Engineer: The target is a CBM-cenC domain-containing protein from a Deltaproteobacteria bacterium, possibly just one domain of it, and the binder is a 63-residue minibinder.

Target: MRARCMALCVLLGACGPPTQTSGSYSFEGSLQGWTPAALDVAPAAPAGGWSIIASTDQSYAGVWSARVFLDNETDAGKVWIARTWRLAPFRSYDLHIEFALGTSDADPAGSFRILAGAATTLPANGDEAISLARDDTANGGSTSVEWLFKRYDSVVETDRTGELTTVVGIWGTSGGTRTYYLDTLAVEFTERP

Starting design: MSPEEIREALKEALREQQNAEMNAIFQRISQTDDPEEKAALQAEAARLREEYRAAFRRISQGQ

Predicted starting complex, target first:
């Protein structure tokens, strides 16, 4: 029924796609529509100072995860994946983001910080990216990859476009090259009364 | 206390409960070598994530 409604709307030229308010991403075989980006990283290729790719290197569930690499030569790198959502315009939402984080950072001292949230536009500079900063990447004592449950909430508001862009990533607050993994990412917007 | 303040307090309590329960399961997953037990724990974790999301939705919608 919905597919036929969308096809009719496309034929009439007056209807956009249905509003999507949630999604779940296993990263099996691809980043599933999430787009990698970075700020404050060393000049790129061929040095390869950062990357975010679907990978079979580690996974929480299934075979694949999103592998996040940052050499962090600048001691300030911000790397993330982003996805844009079309929501109702001029509304307030509870934003819920949760995922499994694979991390080998044993100690909060020297760990990095998680970026998670949404904005009407992608971060244009480091200060905007830092506004999305959350807790650290430490796993509580293991130098092996350990999987942690991460959940983040915020209140977000749409403008006249109804668009919001979610960001999930890492801010390299300490020196050293790091690799992290994201898996079983879920995003949900719930309209506030 | 306003209805908004009540909802935010309920959500905060629920976040604390979820974080404790989910990370306990994640720790059990990391400590098991038995594939069948690991799969069962992952299924329990997935079920609980959905149950908590439903609970947060109800609170956010004023229920």
């Amino acid at each position: 029924m919905r597919a036929r409604c969308m096809a009719l709307c496309v034929l009439l030229g007056a209807c956009g796609p249905p509003t999507q308010t949630s999604g779940s991403y296993s990263f099996e075989g691809s980043l599933q529509g999430w787009t990698p980006a970075a700020l404050d990283v060393a000049p790129a290729a061929p040095a390869g100072g950062w990357s975010i790719i679907a990978s079979t290197d580690q996974s929480y569930a299934g075979v694949w995860s999103a592998r996040v690499f940052l050499d962090n030569e600048t001691d300030a790198g911000k790397v993330w994946i982003a996805r844009t959502w079309r929501l109702a315009p001029f509304r307030s939402y509870d934003l819920h983001i949760e995922f499994a984080l694979g991390t080998s950072d044993a100690d909060p001292a020297g760990s990095f910080r998680i970026l998670a949230g949404a904005a009407t536009t992608l971060p244009a500079n480091g200060d905007e990216a830092i506004s999305l900063a959350r807790d650290d990447t430490a796993n509580g004592g293991s130098t092996s990859v350990e999987w942690l449950f991460k959940r983040y909430d915020s209140v977000v508001e749409t403008d006249r476009t109804g668009e919001l862009t979610t960001v999930v990533g890492i801010w390299g607050t300490s020196g050293g090259t790091r690799t992290y993994y994201l898996d079983t990412l879920a995003v949900e917007f719930t309209e506030r009364p | 206390m306003s209805p908004e303040e009540i909802r935010e307090a309920l959500k905060e309590a629920l976040r604390e409960q979820q974080n404790a329960e989910m990370n306990a399961i994640f720790q059990r997953i990391s400590q098991t070598d038995d594939p069948e037990e690991k799969a069962a724990l992952q299924a329990e974790a997935a079920r609980l994530r959905e149950e908590y999301r439903a609970a947060f939705r109800r609170i956010s919608q004023g229920q």

How does the binder sit?

Analyst: Every structure and outcome here is a computed prediction, untested by experiment. Two binder helices lie across the target's strands. On helix 1, F26 nestles among the target's Y60, A100, W147, L148 and F149, while Q18, M22 and N23 also rest against F149. On helix 2, R49 and R57 form salt bridges with the target's E98 and E188. Near the binder's N-terminus, E4 and E8 pair with target R192, and K11 with target D94.

Engineer: The first step is F56->Y, on helix 2, where the phenylalanine leans on target R151. What happens?

Analyst: Predicted affinity decreases, so F56 stays. Tyrosine still meets R151, but binder R57 stops packing against target E188. The added hydroxyl may disturb its surroundings without gaining a partner.

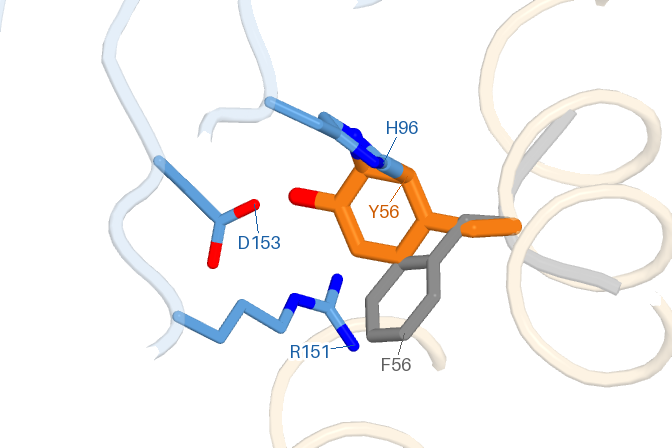
F56->Y near target H96, R151 and D153, with the old side chain gray, the new one orange and target residues blue. In every panel, a dashed line is a polar contact in that particular model; the discussion ignores those that don't recur across predictions.

Engineer: Next is Q27->K + Q42->K. Q27 on helix 1 has no stable contact, while Q42 on helix 2 lies against target Y60 and hydrogen-bonds to its backbone.

Analyst: The pair is computed to be favorable and becomes the running best. K42 keeps both interactions and K27 finds no partner, so contacts don't explain the gain. Extra positive charge may suit this acidic face, but neither mutation can be credited alone.

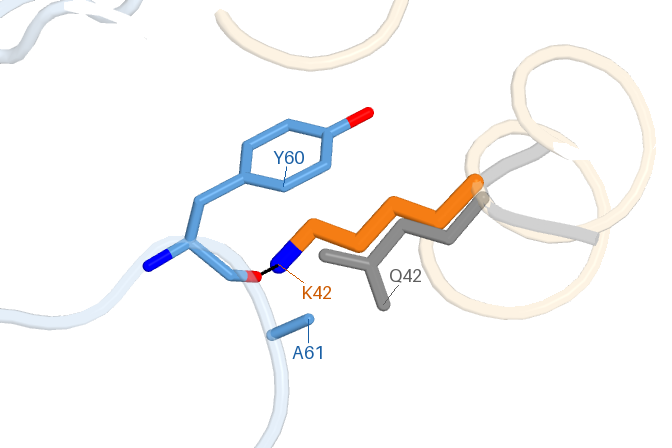
Q42->K beside target Y60 and A61.

Engineer: What about I29->Y? This helix 1 isoleucine also touches target Y60.

Analyst: Predicted affinity decreases sharply, and I29 is kept. The variant has no reliable placement on the target. Perhaps a second large ring cannot fit beside Y60.

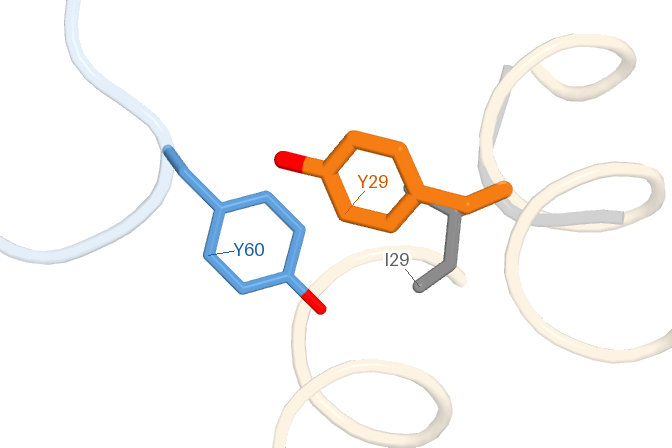
I29->Y beside target Y60, overlaid on the earlier design's pose.

Engineer: And R15->S, where the helix 1 arginine forms a salt bridge with target D153?

Analyst: Predicted affinity increases, and S15 joins the running best. Serine only grazes target R151 and D153, but binder Q18 and N19 now pack against R151. Removing a long, positive neighbor plausibly lets that target arginine settle against the helix, outweighing the lost bridge.

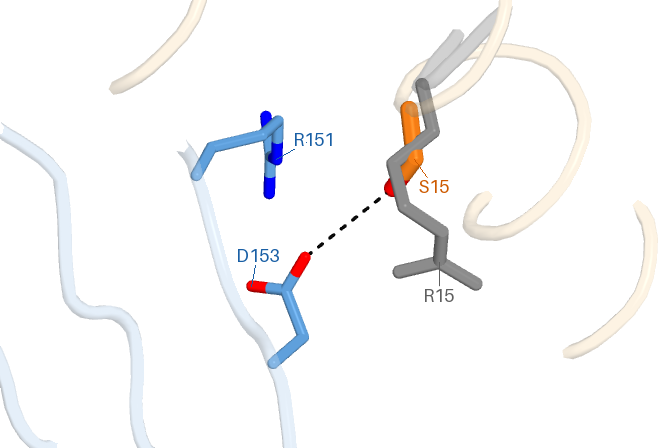
R15->S near target R151 and D153.

Engineer: A54->E changes a helix 2 residue with no lasting target contact.

Analyst: Predicted affinity is essentially unchanged, and A54 remains. Glutamate makes no lasting contact either, which probably explains the indifference.

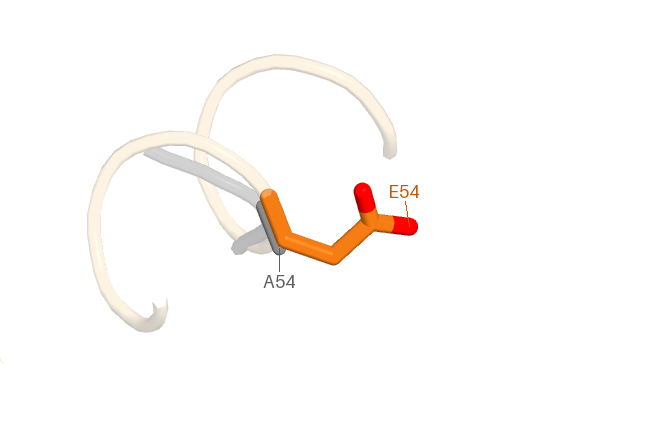
A54->E, with no target residue near enough to draw.

Engineer: Now M22->K + F26->Q + Q61->H. M22 rests on target F149, F26 sits in its largely aromatic patch, and Q61 on helix 2 touches target T190.

Analyst: This is computed to be strongly unfavorable and is dropped. The binder adopts another pose, with K22 reaching target S111 and T173, Q26 reaching D75, W171 and T173, and H61 unengaged. Replacing two hydrophobic side chains with polar ones probably removes the original anchor, though the three effects aren't separated.

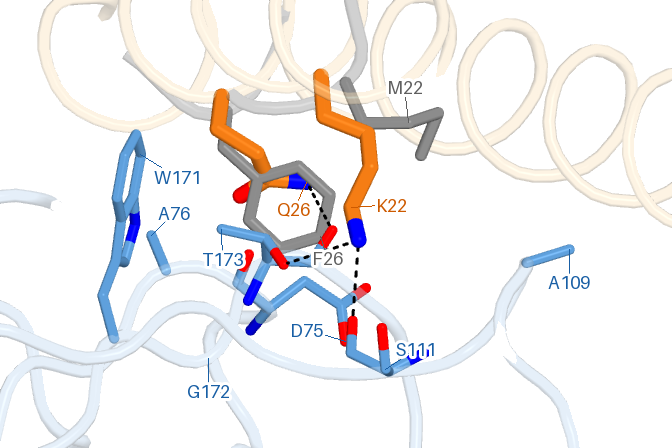
M22->K + F26->Q near target D75, S111, W171 and T173, with the old binder overlaid on the new pose.

Engineer: How does R49->I fare? The arginine lies against target E98 and F149, forms a salt bridge with E98, and hydrogen-bonds to T184's side chain and backbone.

Analyst: Predicted affinity decreases, so R49 stays. Isoleucine retains only F149. Binder R53 takes over the E98 bridge and S30 packs against target E146, but Q18 and N19 lose their packing with target R151. The site seems to need arginine's polar tip as well as its hydrocarbon stem.

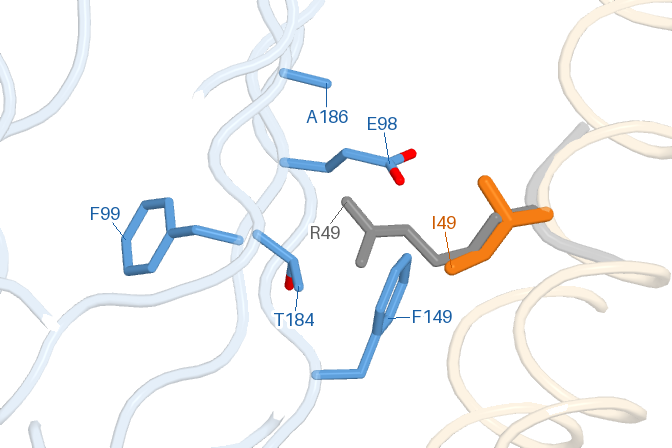
R49->I among target E98, F99, F149, T184 and A186.

Engineer: Then Q18->R. This helix 1 glutamine lies against target F149 and R151, with a hydrogen bond to R151.

Analyst: There is a large decrease in predicted affinity, and Q18 is retained. No dependable pose emerges. A longer, positive side chain beside R151 would plausibly bring crowding and repulsion.

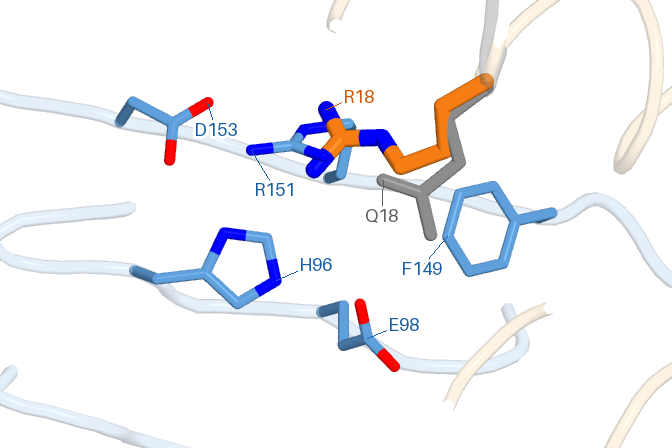
Q18->R near target F149 and R151, overlaid on the earlier design's pose.

Engineer: What of E8->F + F26->I, both on helix 1? E8 pairs with target R192 but sits near the like-charged D94, and F26 spans the patch from Y60 to F149.

Analyst: The combination is computed to be very unfavorable and isn't kept. F8 has no stable partner. I26 reaches target Y60, W147 and F149 but misses A100 and L148. Packing also disappears between binder I29 and Y60, and between binder Q18 and N19 and target R151. The lost salt bridge and an underfilled patch could both contribute.

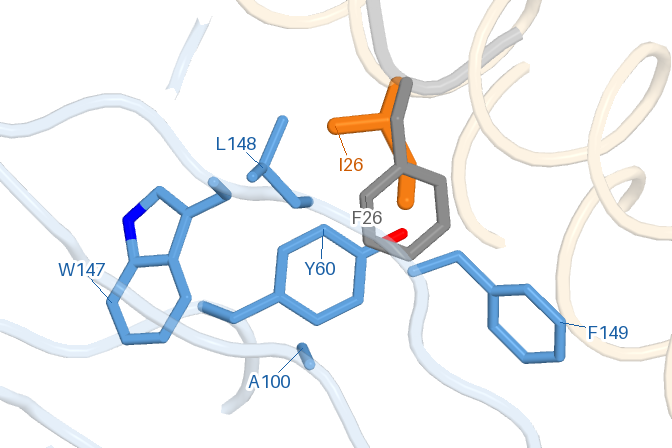
F26->I among target Y60, A100, W147, L148 and F149.

Engineer: A45->R replaces a helix 2 alanine that just brushes target Y60.

Analyst: Predicted affinity decreases steeply, leaving A45 in place. The binder can't be positioned with confidence, so the reason is uncertain, but alanine's smallness may be what lets the helix approach Y60.

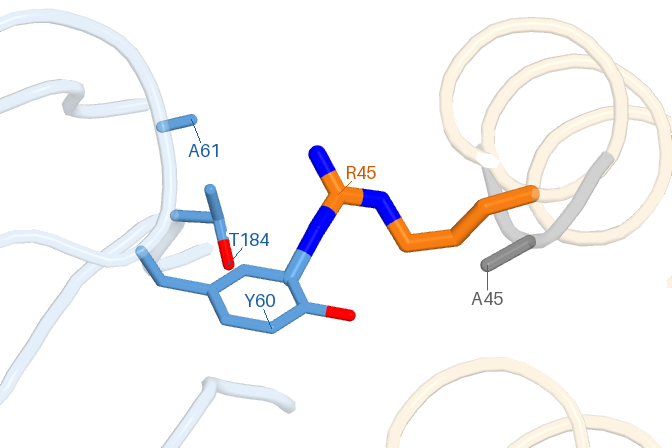
A45->R near target Y60, A61 and T184.

Engineer: And Q18->K, at the glutamine touching target F149 and R151?

Analyst: It is computed to be highly unfavorable, and the running best stands. The binder shifts to a different pose, where K18 has no consistent contact. Lysine and arginine together suggest that a long, positive side chain is poorly tolerated next to R151.

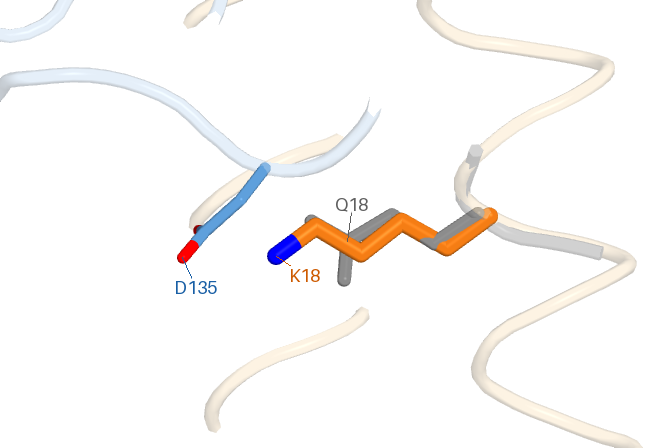
Q18->K with target D135, the old binder overlaid on the new pose.

Engineer: Next comes E8->D + F26->W + F56->E. E8 bridges to target R192, F26 occupies the aromatic patch, and F56 by now only skims target R151.

Analyst: Predicted affinity decreases greatly, so none is carried forward. Locally things look reasonable: D8 keeps the bridge, W26 keeps the patch and hydrogen-bonds to target Y60, and E56 pairs with R151, albeit near target D153. Binder S15 gains packing with R151 as N19 loses it, and binder I29 and K42 both stop packing against Y60. Tryptophan's bulk or repulsion from D153 might be responsible, but this step can't isolate a cause.

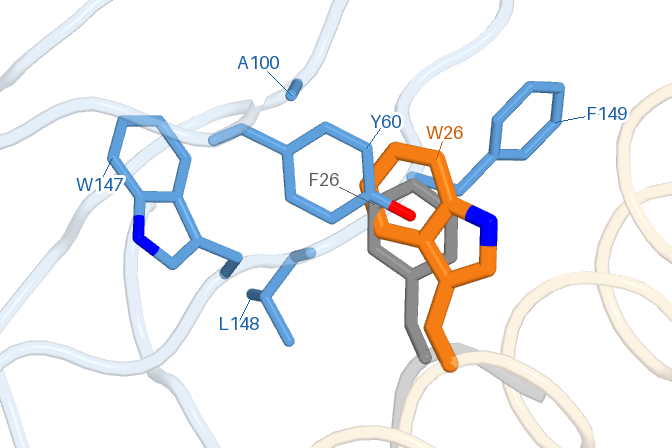
F26->W among target Y60, A100, W147, L148 and F149.

Engineer: How about A13->E + S30->N + S60->E? On helix 1, A13 has no regular partner and S30 lightly touches target E146. On helix 2, S60 hydrogen-bonds to target D94 and rests on T190.

Analyst: Predicted affinity increases, making this the running best. N30 packs against target E146 and W147 and hydrogen-bonds to W147's backbone. E60 lies against D94, despite their like charges, and against T190, with which it forms a hydrogen bond. E13 stays unengaged. There are apparent costs: binder N23 loses its bond to target F149's backbone, Q61 leaves T190, and binder R7 nears the like-charged target R192. The longer reach at 30 and 60 may outweigh these, though credit belongs to the set.

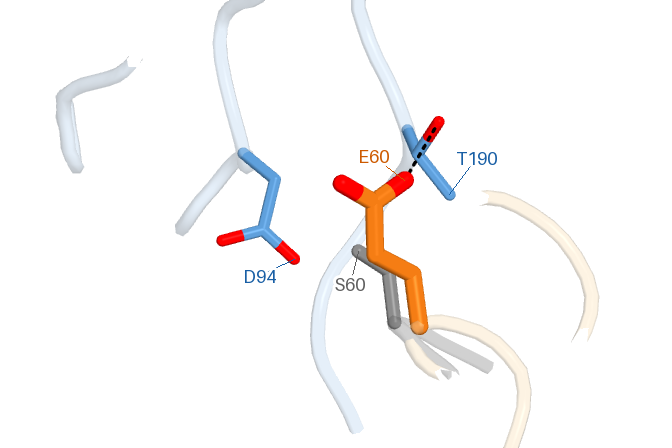
S60->E beside target D94 and T190.

Engineer: R53->Q + R57->Y changes two helix 2 arginines, both now salt-bridged to target E188.

Analyst: That is computed to be unfavorable, and both arginines stay. Q53 touches and hydrogen-bonds to E188, while Y57 rests on target T190. Binder N23 regains its backbone bond, but S15, Q18 and N19 each lose an interaction with target R151. Giving up the charge pairing at E188 is a likely cost.

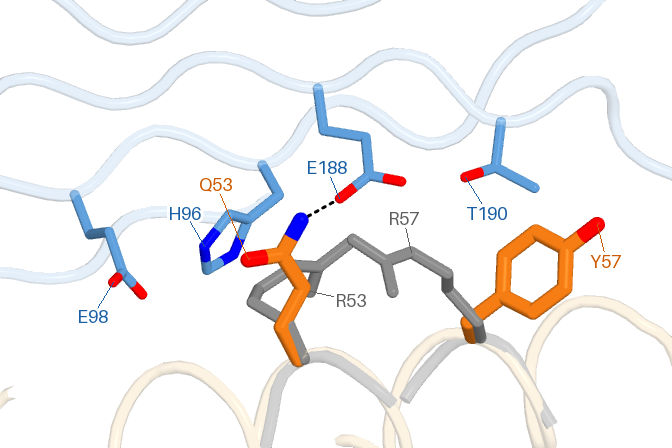
R53->Q + R57->Y near target H96, E98, E188 and T190.

Engineer: And E60->V, at the glutamate that sits against target D94 and bonds to T190?

Analyst: Predicted affinity holds about level, so E60 remains. Valine packs against target D94, T190 and R192, while binder R7 and Q61 pick up target P193 and T190, respectively. Added packing and less repulsion may balance the lost hydrogen bond.

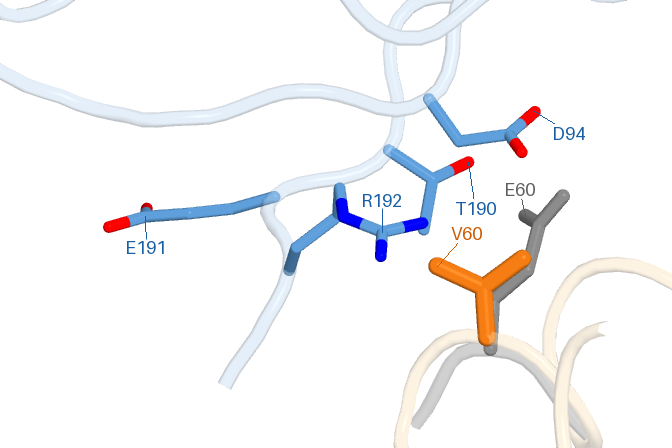
E60->V near target D94, T190, E191 and R192.

Engineer: Which design is best overall?

Analyst: The one carrying A13->E + R15->S + Q27->K + S30->N + Q42->K + S60->E. Its predicted affinity is far above the start's, and its interface is modelled with confidence.

Final design: MSPEEIREALKEELSEQQNAEMNAIFKRINQTDDPEEKAALKAEAARLREEYRAAFRRIEQGQ

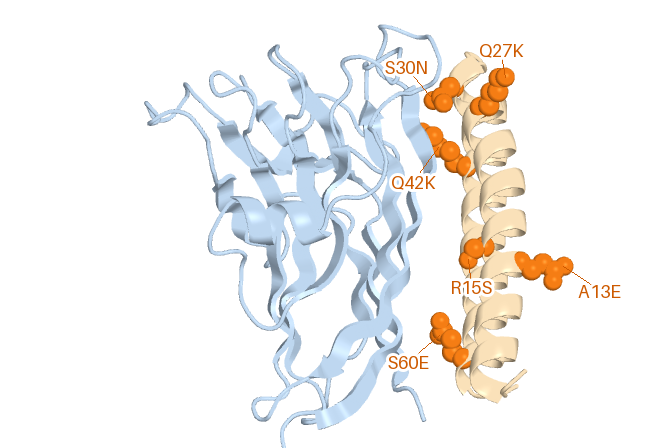
The final complex, with the target pale blue, the binder pale orange and side chains that differ from the start as orange spheres.

Engineer: What does this target want from a binder?

Analyst: The predictions favor a hydrophobic center, with binder F26 in the patch around target Y60, W147 and F149, flanked by M22 and I29. Every replacement of F26 fares much worse, though always alongside other mutations. They also favor arginines at binder 49, 53 and 57 facing target E98 and E188, and neutral residues around target R151: a small serine at 15, glutamine at 18 and phenylalanine at 56. K27 with K42, and E13 with N30 and E60, are supported as groups. Position 60 also accepts valine, and 54 accepts glutamate.

The predictions argue against long, positive side chains at 15 or 18, extra bulk at 29 or 45 beside target Y60, and trading the arginines at 49, 53 and 57 for uncharged residues.